User: An arginine sits on a loop of my target, at a site that also includes phenylalanines, a leucine and a valine. The protein is a Replication factor A C-terminal domain-containing protein from Brassicaceae, possibly just one domain of it.

Target: MSSPLSSTLTLSNSEPDHYSLESRRTISRMLTSDEELTCSIYATICALKIEIHWFYIGCTKCFKKVNQYFNPETEESEADKFTCDTCQKIVISTISRYQVHVKTKDETGTTSFLLFDKEVIQLINKLPYELLEQQVQFNRRSELPPEIQTLENRQFVFTIYKPSTTKNFRPTTFKVVKITNGEYVD

Starting 63-residue minibinder: RVRVLDIFEVDDELVYGVYDSDNESYIILYGDRKLVLNEKQYEEYKEAMRTGKVRDFLEKFSQ

Folding the sequences together gives this model.
């Protein structure tokens, strides 16, 4: 499959070109569509999913998740080395970035959205390192940061990218492209 | 006033390396434990990181 996968354009694009308020869909209608689309969903964040850390360690060049380097000769991981699959290199410089999983609902159903730096910074006005330093300062590393907790029970219009579905690929978590206030709902 | 220098995972537990500029000291945080290190001890910690011996290092200071 070519590079037009959603990870490069839909995550970074803050201005959907040809979509209007009329591209709005309910969660149920979005989930039952088979075609690739971008749509807007008015929904409530009903839970913050804590089984995945709210941040990940990213490559400073491409911002994709890195993995800890595993040395095959020693059969151990090396703590100060990482691999970046996108850059295809071992790196020693990393940056913390948001990956906030939320469960959302509307009157038709529930689904999960994935928020990254652009969306989370827009909503809480804090960079990941600021929250990490606060967690260290106040000894609250085992808890979800309070700033992220404020998102629970709030309503937004989420513009999301839905890939085409197939027999073997039916995602239930969708990357958010844009968030706007939950306004103009009749 | 504190700066998180690194985060990595040992046996499914996150271990934080932190510099406290007010006290000019290094701090290792893991679980509910905190180790305050001087610069020489932090270099030993970094060597333990490099060689995959972080757990051994942490246990050494648990006494």
């Amino acid at each position: 499959m070519s590079s037009p996968l959603s990870s490069t354009l839909t995550l970074s694009n803050s201005e959907p070109d040809h979509y209007s308020l009329e591209s709005r869909r309910t969660i149920s209608r979005m989930l039952t569509s088979d075609e690739e689309l971008t749509c807007s969903i008015y929904a409530t964040i009903c839970a913050l999913k804590i089984e995945i850390h709210w941040f990940y360690i990213g490559c400073t060049k491409c911002f994709k998740k890195v993995n800890q380097y595993f040395n095959p000769e020693t059969e151990e991981s090396e703590a100060d080395k990482f691999t970046c699959d996108t850059c295809q290199k071992i790196v020693i410089s990393t940056i913390s970035r948001y990956q906030v999983h939320v469960k959302t609902k509307d009157e038709t159903g529930t689904t999960s959205f994935l928020l990254f730096d652009k969306e989370v910074i827009q909503l809480i006005n804090k960079l990941p390192y600021e929250l990490l330093e606060q967690q260290v300062q106040f000894n609250r590393r085992s808890e979800l940061p309070p700033e992220i907790q404020t998102l629970e029970n709030r309503q937004f219009v989420f513009t999301i990218y839905k890939p085409s579905t197939t027999k073997n690929f039916r995602p239930t978590t969708f990357k958010v492209v844009k968030i706007t206030n939950g306004e103009y709902v009749d | 006033r504190v700066r998180v220098l690194d985060i990595f995972e040992v046996d499914d537990e996150l271990v934080y390396g932190v510099y406290d500029s007010d006290n000019e000291s290094y701090i290792i945080l893991y679980g509910d434990r905190k180790l305050v290190l001087n610069e020489k001890q932090y270099e030993e910690y970094k060597e333990a990181m490099r060689t995959g011996k972080v757990r051994d290092f942490l246990e050494k200071f648990s006494q």

How does the binder sit there?

Model: Its strands meet the target's F55, the helical residues L132, E133 and V136, and that arginine, R141. Binder F8 and M49 reach the target loop carrying A79. Every structure here, and every gain, loss or tie, is calculated rather than measured. Each trial is compared with the incumbent, the best design so far.

User: What does D6L do in the binder's first strand?

Model: Predicted affinity increases. D6 has no lasting contact with the target, whereas L6 rests against the target's D80. Leucine plausibly helps by adding contact surface and removing a negative charge near an acidic loop. D6L is kept.

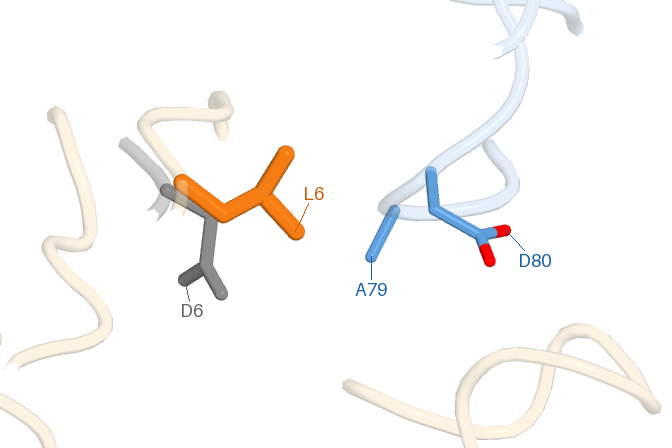
D6L beside target A79 and D80, with the old side chain gray, the new one orange and target residues blue. These views use one predicted model apiece and draw its polar contacts as dashes; the description keeps to bonds found in a majority of the models.

User: And E9H, further along that strand?

Model: The ranking is essentially unchanged. Both residues hydrogen-bond to the target's Q68 through their backbone, which may be why the side chain matters little in this swap. E9 stays.

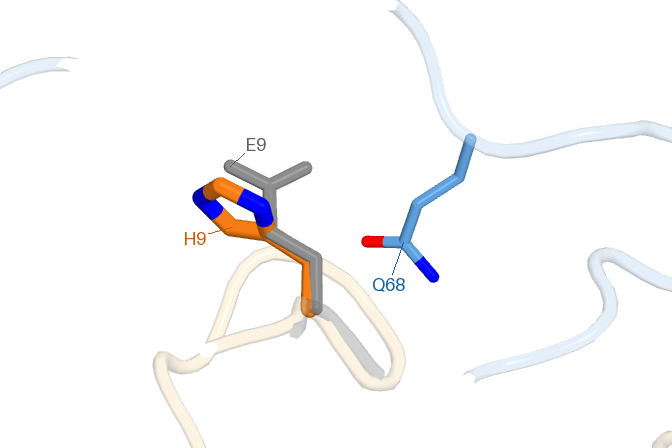
E9H with target Q68.

User: What about L29E in the third strand?

Model: The modelled interaction gets much weaker. L29 lies against the target's V136 and R141, but with glutamate the binder has no reliable placement. A salt bridge to the arginine might seem attractive, yet the likely cost is losing nonpolar contact and putting a charge beside valine. L29 stays.

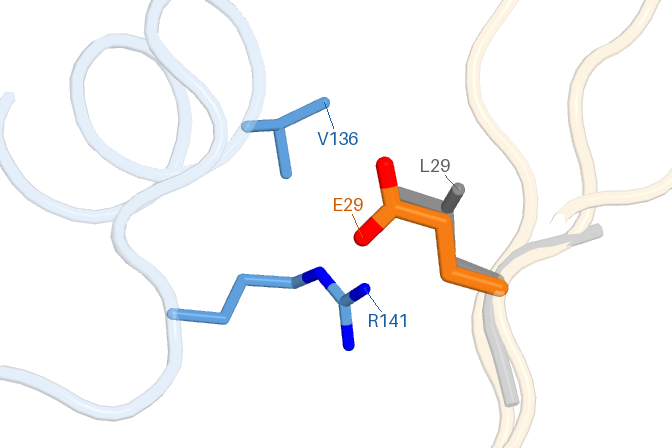
L29E overlaid on the incumbent's pose, with target V136 and R141.

User: How do R3Q, F8I and D56E fare together?

Model: They rank far worse, and the binder's position becomes uncertain. In the incumbent, R3 grazes the target's E133, F8 leans on A79, and D56 lies near the like-charged E76. Losing the aromatic ring is one possible cause, but the three effects cannot be separated. None is kept.

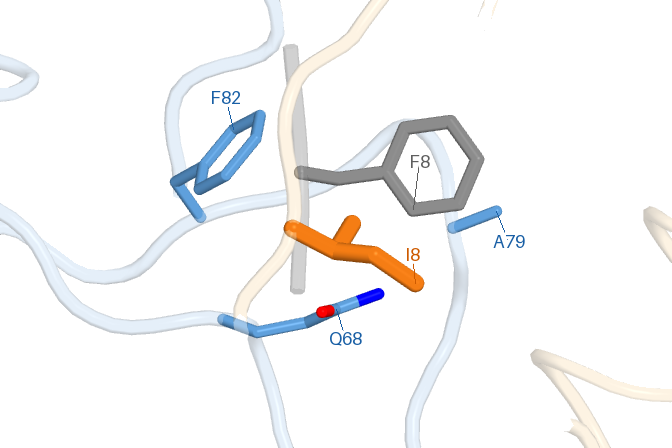
F8I with target Q68, A79 and F82.

User: And F8Y alone, in the first strand?

Model: This is predicted to strengthen binding. Tyrosine meets the target's A79 just as phenylalanine does, so the contacts don't explain the gain. It retains the ring and adds a hydroxyl, which may suit partly polar surroundings. Y8 joins the incumbent.

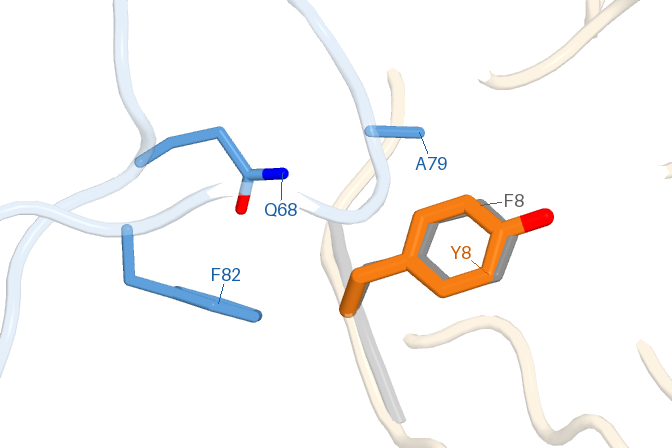
F8Y with target Q68, A79 and F82.

User: What happens with G17V in the second strand?

Model: The design ranks better, although neither residue has a persistent target contact. Valine favors strand conformations much more than glycine does, so it may steady the strand whose Y16 and V18 face the target. V17 is carried forward.

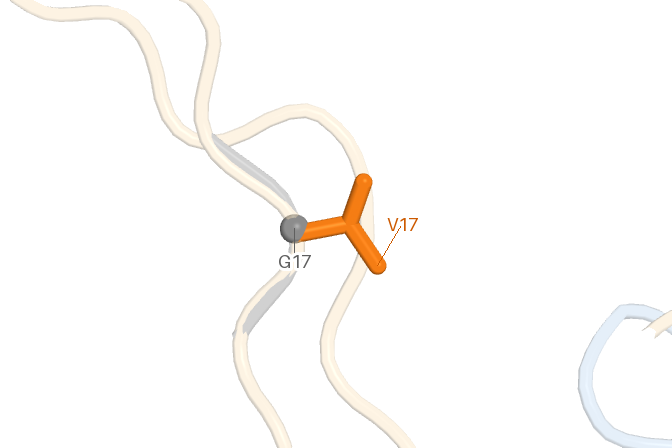
G17V, with no target residue near enough to draw.

User: What about Y8W, E9R and V18A, across the first two strands?

Model: Predicted affinity decreases sharply. Y8 by now touches the target's A79 and F82, while W8 keeps A79 but trades F82 for Q68. R9 only brushes Q68, without E9's backbone hydrogen bond, and A18 scarcely reaches V136, which V18 covers. Binder M49 also loses its backbone hydrogen bond to A79. The interface seems to loosen in several places, with no single mutation identifiable as the cause. All three are dropped.

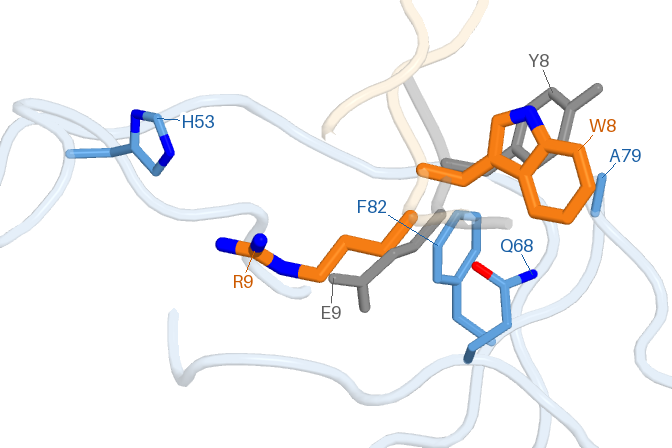
Y8W and E9R with target H53, Q68, A79 and F82.

User: How does Y16M do in the second strand?

Model: It ranks far worse. Y16 sits against the target's V136 and R141, and with methionine no dependable pose emerges. Methionine is hydrophobic but flexible, so this spot probably needs a broad, rigid ring, a shape that suits both valine and arginine. Y16 stays.

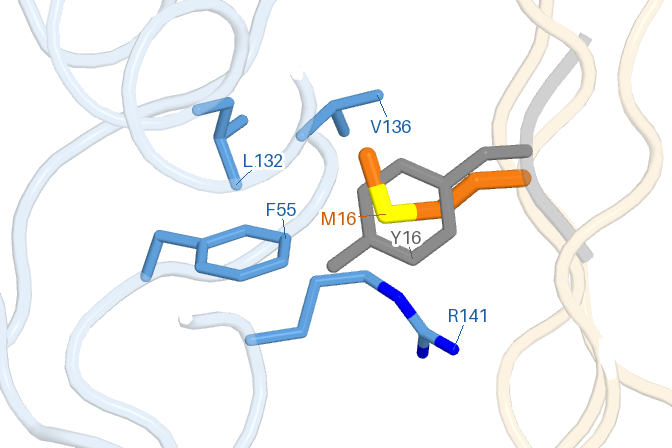
Y16M with target F55, L132, V136 and R141.

User: And Y16W, with K40E and E59D in the helices?

Model: The modelled interaction gets stronger. W16 retains the target's V136 and R141 and extends to F55 and L132, though binder V2 loses contact with Q137. Positions 40 and 59 make no regular target contact before or after. The larger ring bridging the target's strand and helix is the likeliest explanation, but this trial does not isolate it. All three enter the incumbent.

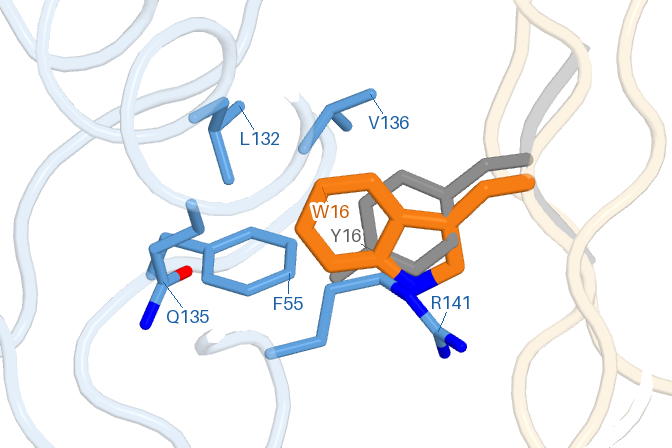
Y16W with target F55, L132, Q135, V136 and R141.

User: What comes of V10L, I27L and V54A?

Model: Predicted affinity increases. These lie in the first strand, third strand and second helix, and none of the old or new residues touches the target consistently. Contacts therefore offer no explanation, though a better fit within the binder's own fold is possible. The set is kept.

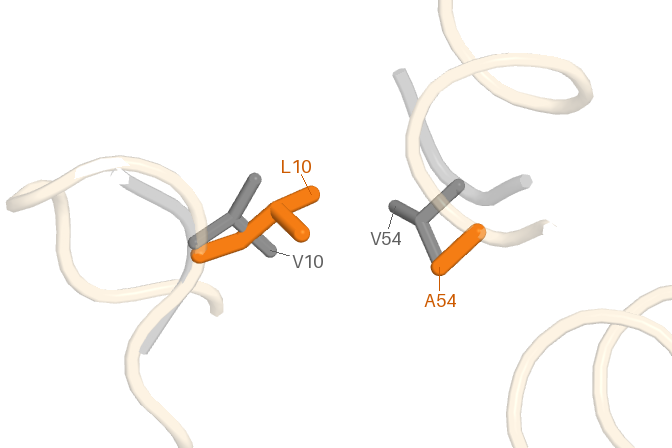
V54A and V10L, with no target residue within drawing range.

User: What about L6M in the first strand, with G31A and G52S in loops?

Model: The combination is predicted to weaken binding greatly. L6 now contacts the target's D80 and F82, whereas M6 meets A79 and D80. A31 preserves G31's backbone hydrogen bond to R141. G52 skims E76 and S77, while S52 presses against E76, and binder M49 loses its backbone bond to A79. Crowding around that target loop could be responsible, but no mutation is tested separately. The incumbent stands.

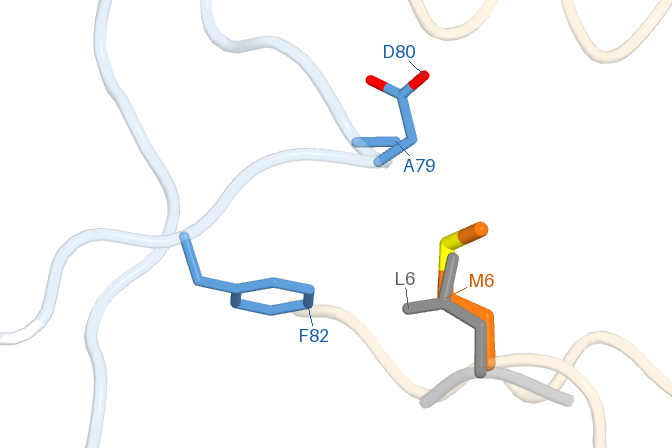
L6M with target A79, D80 and F82.

User: And S21L, in a binder loop?

Model: Predicted affinity holds about level. Neither serine nor leucine engages the target steadily, so the added hydrophobic surface apparently finds no partner. S21 stays.

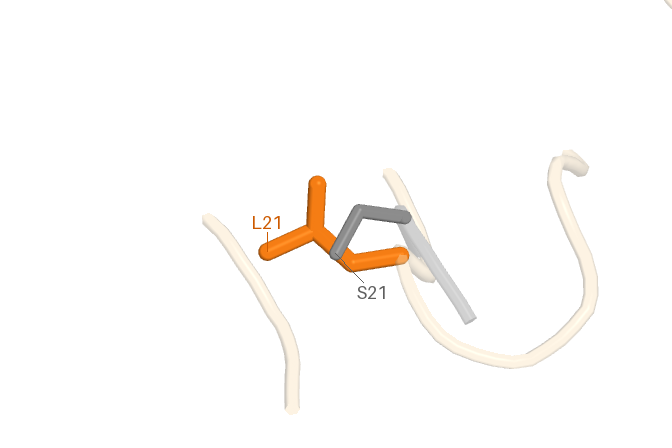
S21L, with no target residue close enough to show.

User: What does F61Y do in the second helix?

Model: It ranks about the same. Unlike the same swap at position 8, this one involves a ring with no sustained target contact, with or without the hydroxyl. F61 remains.

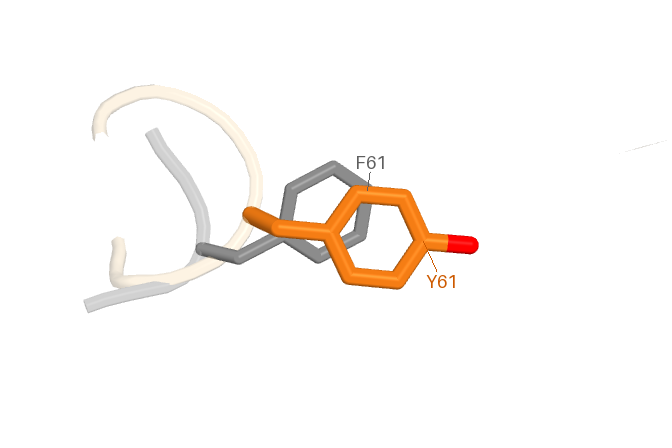
F61Y, with no target residue near enough to draw.

User: How about Q41E in the first helix?

Model: The modelled interaction is much as before. Neither residue has a stable target contact, which probably leaves the new charge little to affect. Q41 is retained.

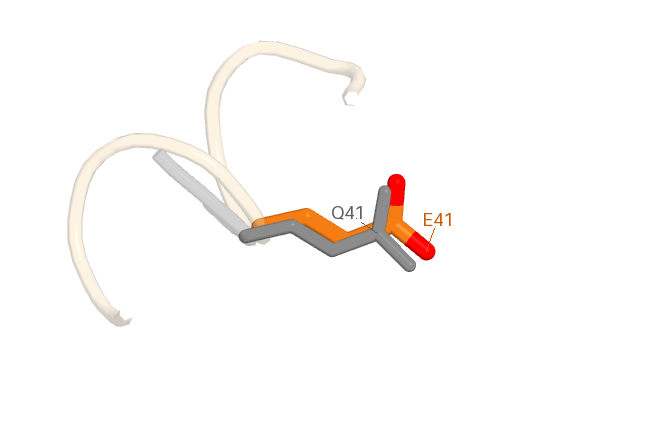
Q41E, with no target residue within drawing range.

User: And S25N in the third strand?

Model: The ranking hardly moves. One small polar residue replaces another, and neither keeps contact with the target. S25 stays.

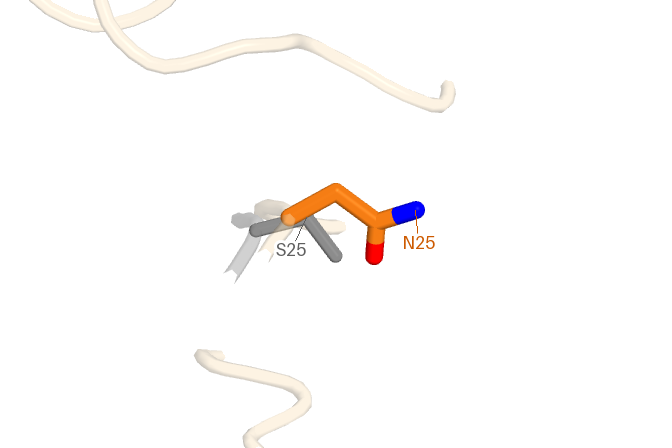
S25N, with no target residue close enough to show.

User: Which design comes out best overall?

Model: The one carrying D6L, F8Y, V10L, Y16W, G17V, I27L, K40E, V54A and E59D. It ranks far better than the start, and its interface is predicted with confidence.

Final design: RVRVLLIYELDDELVWVVYDSDNESYLILYGDRKLVLNEEQYEEYKEAMRTGKARDFLDKFSQ

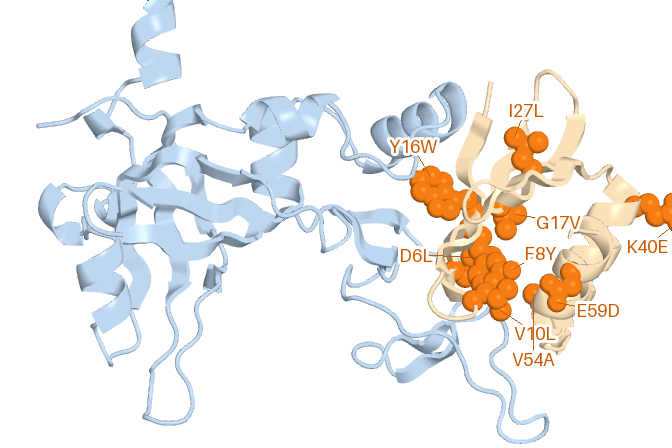
The whole final complex, with the target pale blue, the binder pale orange and side chains that differ from the start as orange spheres.

User: So what does this target want from a binder?

Model: The predictions favor a hydrophobic strand face over the target's F55, L132, V136 and R141. Binder position 16 suits a large aromatic, with tryptophan reaching all of them, and position 29 suits leucine. Aliphatic side chains fill in around these: binder V2 and V18 on V136, V4 on L132, I7 on F55, I57 and L132, and L14 on H53.

Near the target's A79, D80 and F82, they favor leucine at binder position 6 and tyrosine at 8. The best design also has backbone hydrogen bonds from binder E9 to Q68, G31 to R141 and M49 to A79. Valine is preferred to glycine at 17, perhaps to support the strand.

They argue against methionine at 16 and glutamate at 29, even with an arginine alongside. Combinations that cost M49 its backbone bond also rank far worse, though their individual mutations cannot be judged, and the single swaps at 21, 25, 41 and 61 offer no clear predicted gain.